The target is a NIPSNAP protein from Halobacteria.

Target sequence: MTTHERYVYEVTYDVVDPHREEYETWLPETTEQWILTPTVAGFSSEQSVTDESPEMRLRLEFETLADWLVFVESDPFTHRLEQLQDMTDTLTTHLWKPTAISLNPTADGGVSMAAHTSGVHDD

Starting minibinder: STPEERRGIKLLNRALTLIWKAERGKATAEQMDDMIAELQRFLAEARDRRLRGLASEEEEQIEVAAIAFLARLQRVRAQ

All structures and binding outcomes here are computed predictions, not measurements.

## Variant 1: I9E and K10N

Together, I9E and K10N make the binder less likely to bind, by the model. In the binder's first helix, Ile9 rests against target Leu95 and Lys97, whereas Glu9 contacts and hydrogen-bonds to target Tyr7. Position 10 has no stable contact either way. Lost hydrophobic packing is a plausible cause, though the edits are not separated. The starting sequence remains the working design.

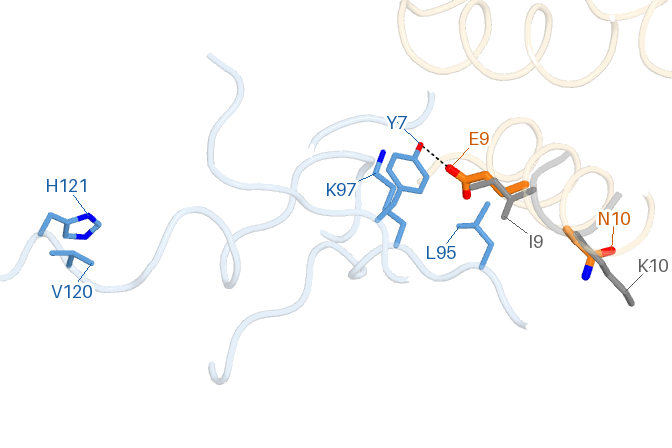
I9E and K10N, with old side chains in gray, new ones in orange and target residues, including Tyr7, Leu95 and Lys97, in blue. In every panel, a dashed line is a polar contact in that particular model; only those that persist from model to model count as bonds in the text.

## Variant 2: Q61L

The model rates Q61L, in the third helix, as less likely to bind. Gln61 only grazes target Leu65 and Ala66, and leucine grazes just Ala66. Binder Glu58 also stops packing against target Lys97. The added hydrophobic surface seems to find little to cover.

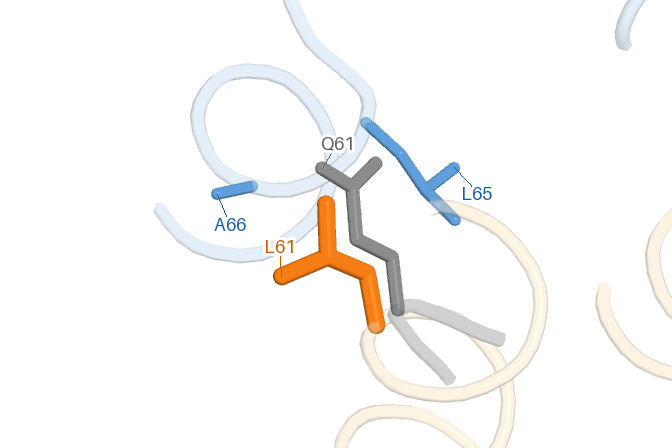
Q61L beside target Leu65 and Ala66.

## Variant 3: I9E and N13Q

Pairing I9E with N13Q lowers the predicted likelihood of binding. In the working design, Ile9 meets target Leu95 and Lys97, while Asn13, a helical turn along, hydrogen-bonds to the backbone and side chain of target Thr93. The variant cannot be placed reliably, so its contacts offer no explanation and neither edit can be singled out.

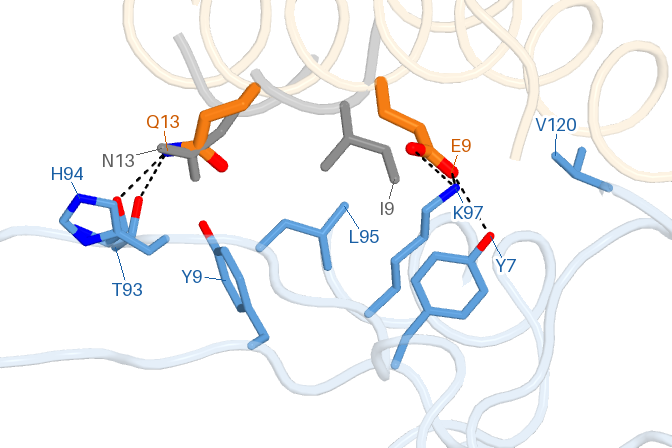
I9E and N13Q with target residues including Tyr7, Thr93, Leu95 and Lys97.

## Variant 4: N13Y

With N13Y, binding is less likely according to the model. Tyrosine keeps the hydrogen bonds to target Thr93 and also reaches target Tyr9, Trp68, His94 and Leu95. However, the binder shifts: its Leu12 and Leu16 leave target Trp68, and its Ile9 trades target Leu95 for Leu65 and Trp68. The bulky ring appears to gain its contacts at its neighbours' expense.

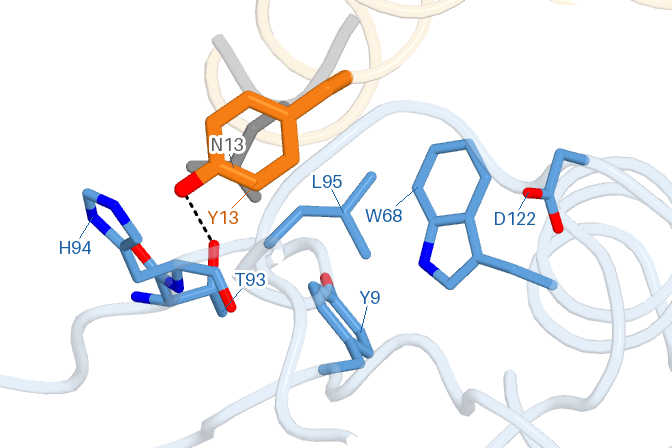
N13Y among target Tyr9, Trp68, Thr93, His94 and Leu95.

## Variant 5: T17S

T17S gives a design that the model finds more likely to bind. Thr17, in the first helix, scarcely reaches target Thr93, but serine forms a hydrogen bond with it. Removing the methyl group may let the hydroxyl orient more freely. T17S joins the working design.

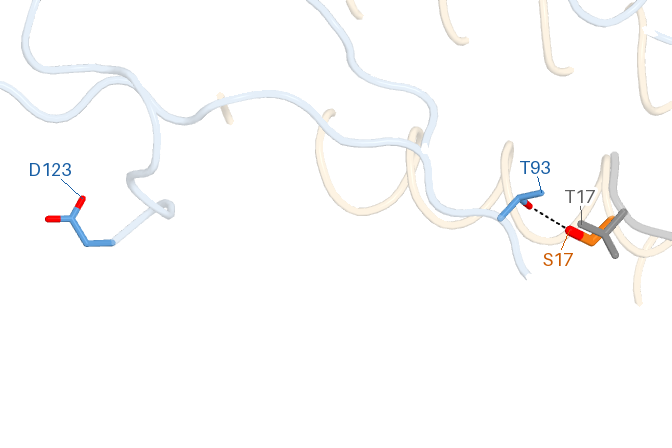
T17S near target Thr93 and Asp123.

## Variant 6: R6E

R6E leaves the modelled likelihood of binding about the same. Neither arginine nor glutamate makes lasting contact from this first-helix position, which probably explains why a charge reversal is tolerated. The working design keeps Arg6.

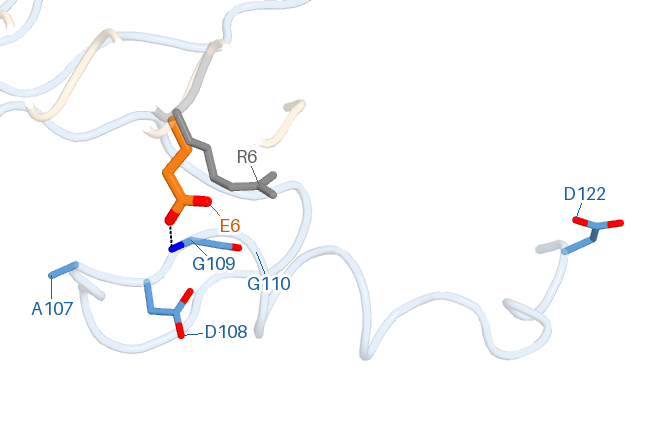
R6E with target Ala107 through Gly110 and Asp122.

## Variant 7: F69L

The F69L variant is less likely to bind, by the model. Phe69, in the binder's third helix, lies against target Trp68, Leu69 and Glu73, which leucine only brushes. Binder Ile9 and Leu12 pick up contacts elsewhere without making up the difference. Hydrophobicity alone seems insufficient here without the ring's reach and flat face.

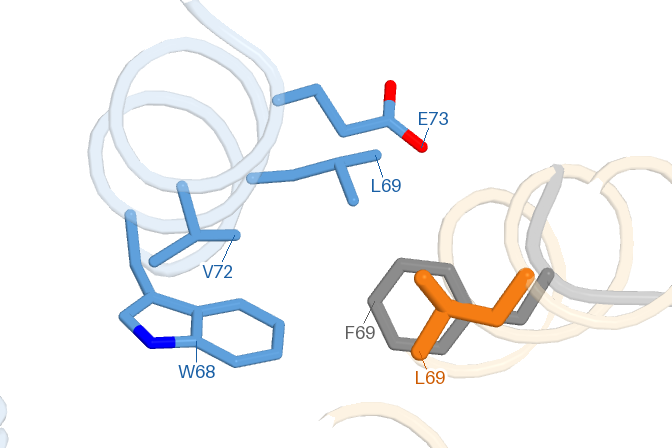
F69L facing target Trp68, Leu69, Val72 and Glu73.

## Variant 8: N13Y on the Ser17 background

Applied to the working design carrying Ser17, N13Y makes predicted binding far less likely. Here Asn13 hydrogen-bonds to target Thr93 and sits against target His94 and Leu95. The tyrosine variant has no trustworthy bound structure to inspect, but both results with this edit suggest that the site suits a compact residue.

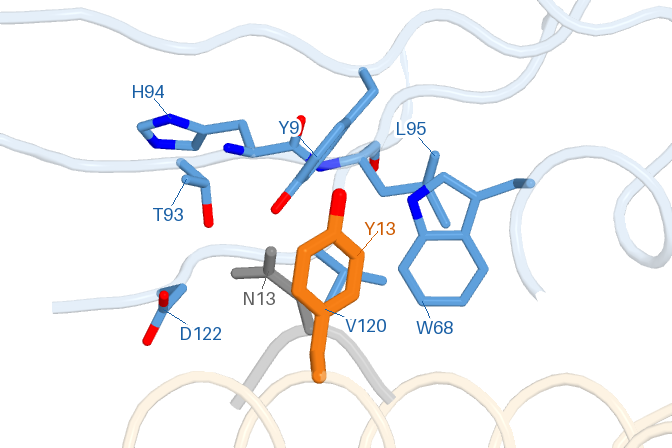
N13Y with target residues including Trp68, Thr93, His94 and Leu95.

## Variant 9: W20Q

By the model, W20Q makes the binder far more likely to bind. Trp20, in the first helix, contacts target Tyr9, Phe77, Leu81 and Thr93. Glutamine keeps only the Leu81 packing but adds a hydrogen bond to target Tyr9.

Other binder residues adjust too. Asn13 exchanges its hydrogen bonds to target Thr93 for a bond to the backbone of target Leu95, Leu16 gains target Tyr9, and Phe69 gains target Val72. A polar partner for the target's tyrosine, perhaps with a better seating of the helices, appears to outweigh tryptophan's broad surface. W20Q is carried forward.

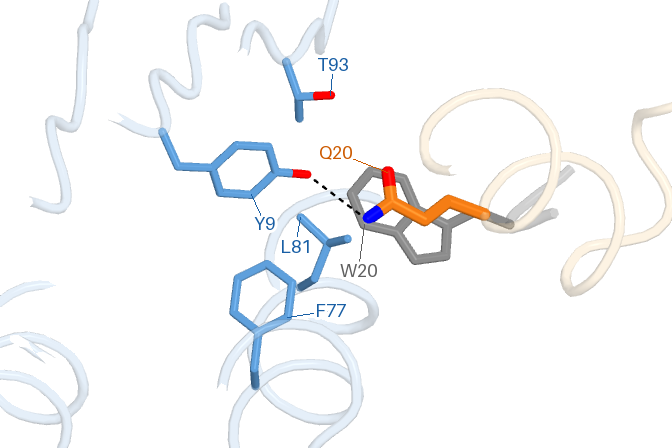
W20Q amid target Tyr9, Phe77, Leu81 and Thr93.

## Variant 10: R7E and Q20Y

Combining R7E with Q20Y raises the predicted likelihood of binding. Tyr20 retains the hydrogen bond to target Tyr9 and the contact with Leu81, and adds packing against Thr93, although binder Phe69 loses target Val72. Position 7, also in the first helix, has no persistent contact before or after.

Tyrosine offers both a ring and a polar tip, making it the likelier contributor, but no variant isolates it. Both edits enter the working design.

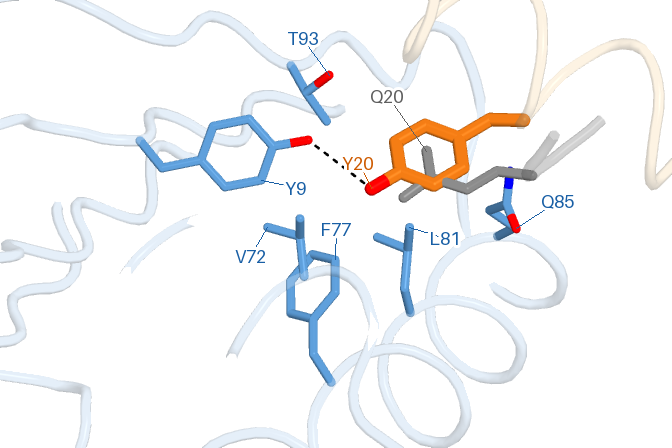
Q20Y with target residues including Tyr9, Leu81 and Thr93.

## Variant 11: K10R

After K10R, the model finds binding about as likely as before. Lys10 in the first helix leans on Val120 in a target loop, while arginine has no settled partner. That contact seems to matter little, and Lys10 stays.

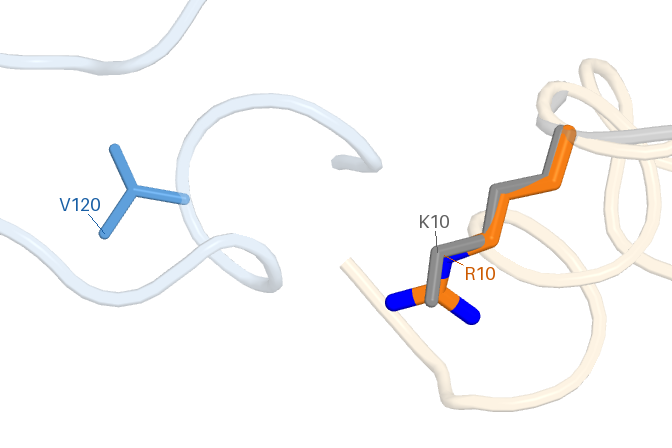
K10R next to target Val120.

## Variant 12: F69H

Binding becomes far less likely with F69H, according to the model. Histidine still meets target Trp68 but gives up target Leu69 and Glu73. The salt bridge from binder Arg72 to target Glu73 disappears, as does binder Tyr20's contact with target Thr93. New hydrogen bonds from binder Asn13 do not compensate. Taken with F69L, this suggests a patch that needs a side chain both large and nonpolar.

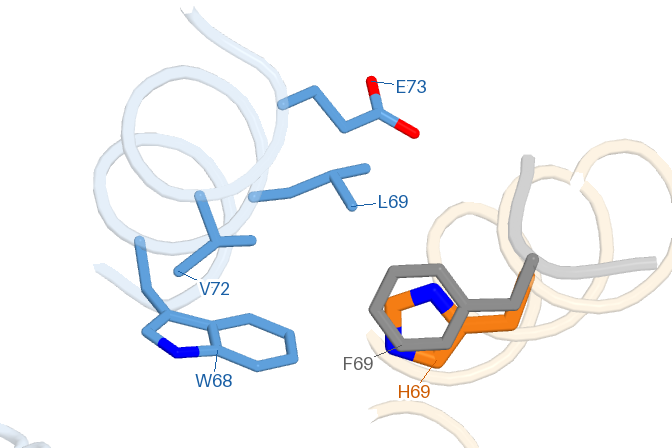
F69H opposite target Trp68, Leu69, Val72 and Glu73.

## Variant 13: Y20V

The model judges Y20V far less likely to bind. Valine keeps the contact with target Leu81, but loses Thr93 and cannot hydrogen-bond to Tyr9. Binder Ser17, Phe69 and Arg72 gain interactions without offsetting this. The favored residues at position 20, glutamine and tyrosine, both bond to target Tyr9, while tryptophan and valine do not, so that bond probably matters more than size.

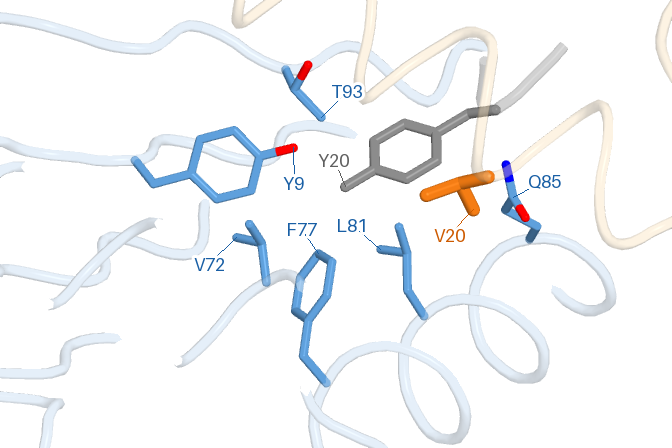
Y20V with target residues including Tyr9, Leu81 and Thr93.

## Variant 14: V64W

V64W reduces the modelled chance of binding. From this third-helix position, valine and tryptophan alike only skim target Leu69, so the large ring probably remains mostly exposed. Binder Ser17 and Gln61 gain hydrogen bonds to target Thr93 and Ala66, respectively, which leaves the decline unexplained by the contacts.

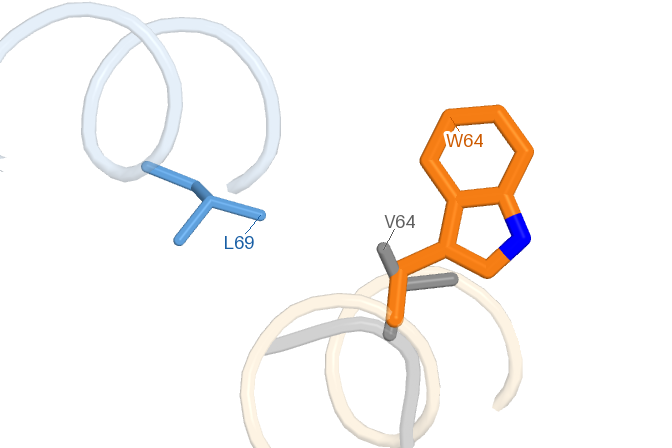
V64W alongside target Leu69.

## Variant 15: S1T

With S1T, the binder is predicted to be less likely to bind. Ser1, in the N-terminal loop, touches target Lys97 and Thr117, while threonine retains only Lys97. Its extra methyl group may keep the terminus from settling against both.

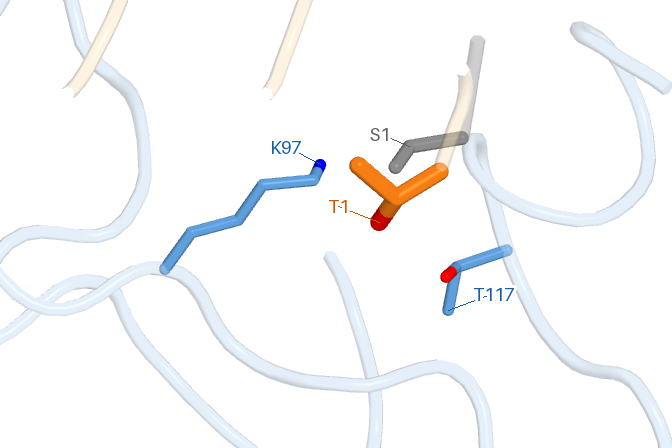
S1T near target Lys97 and Thr117.

## Variant 16: I9Y

I9Y makes binding less likely, by the model. In the working design, Ile9 nestles against target Leu65, Leu95 and Val120. Tyrosine keeps both leucines, drops Val120, reaches Lys97 and hydrogen-bonds to target Tyr7. Meanwhile, binder Glu58 loses its own bond to Tyr7, and binder Leu12 and Gln61 lose target Trp68 and Leu65, respectively. The ring seems to displace existing interactions, and the edit is not kept.

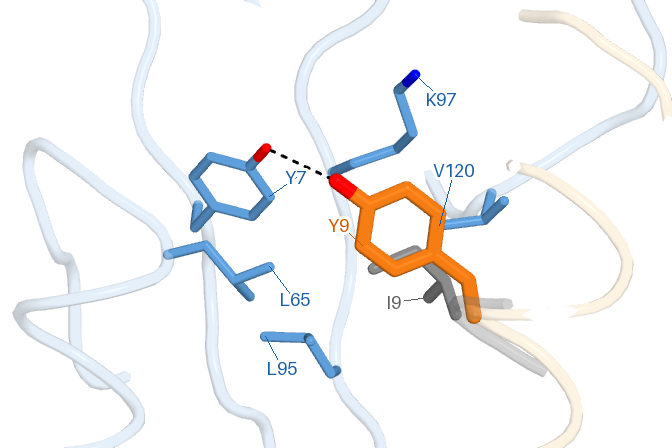
I9Y among target Tyr7, Leu65, Leu95, Lys97 and Val120.

## The resulting design

The best design overall is variant 10, which differs from the start by R7E, T17S and W20Y. By the model, it is far more likely to bind than the starting sequence, and its interface is predicted with confidence.

Final sequence: STPEEREGIKLLNRALSLIYKAERGKATAEQMDDMIAELQRFLAEARDRRLRGLASEEEEQIEVAAIAFLARLQRVRAQ

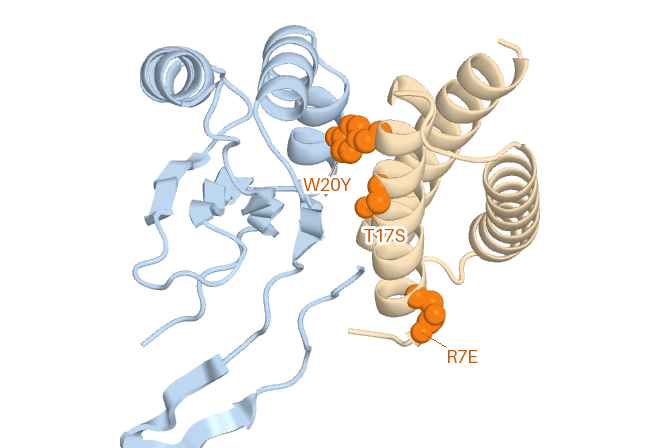
The final complex, with the target in pale blue, the binder in pale orange and side chains that differ from the start as orange spheres.

## What this target wants

The predictions favor a hydrophobic core supplied by the binder's first and third helices. Ile9, Leu12 and Leu16 cover target residues including Leu65, Trp68, Val72 and Leu95, while Ile62, Ala65 and Phe69 meet target Leu65, Trp68 and Leu69. Of these binder positions, only 9 and 69 are varied, and isoleucine and phenylalanine outperform the replacements tried.

Around that core, the predictions favor well-placed polar groups. Binder position 20 does best with a side chain that packs against target Leu81 and hydrogen-bonds to target Tyr9, as tyrosine and glutamine do. Compact Asn13 suits the backbone of the target's strand. Serine is preferred over threonine at 17, although its bond to target Thr93 does not persist in the final design. Binder Arg24, Glu58 and Arg72 form salt bridges with target Asp86, Lys97 and Glu73, respectively, though no edit tests them directly.

The model disfavors smaller or more polar residues at binder position 69, valine or tryptophan at 20, tyrosine at 9 or 13, threonine at 1, and added hydrophobic surface at the marginal positions 61 and 64. Extra contacts from one side chain are a poor guide when its neighbours lose theirs.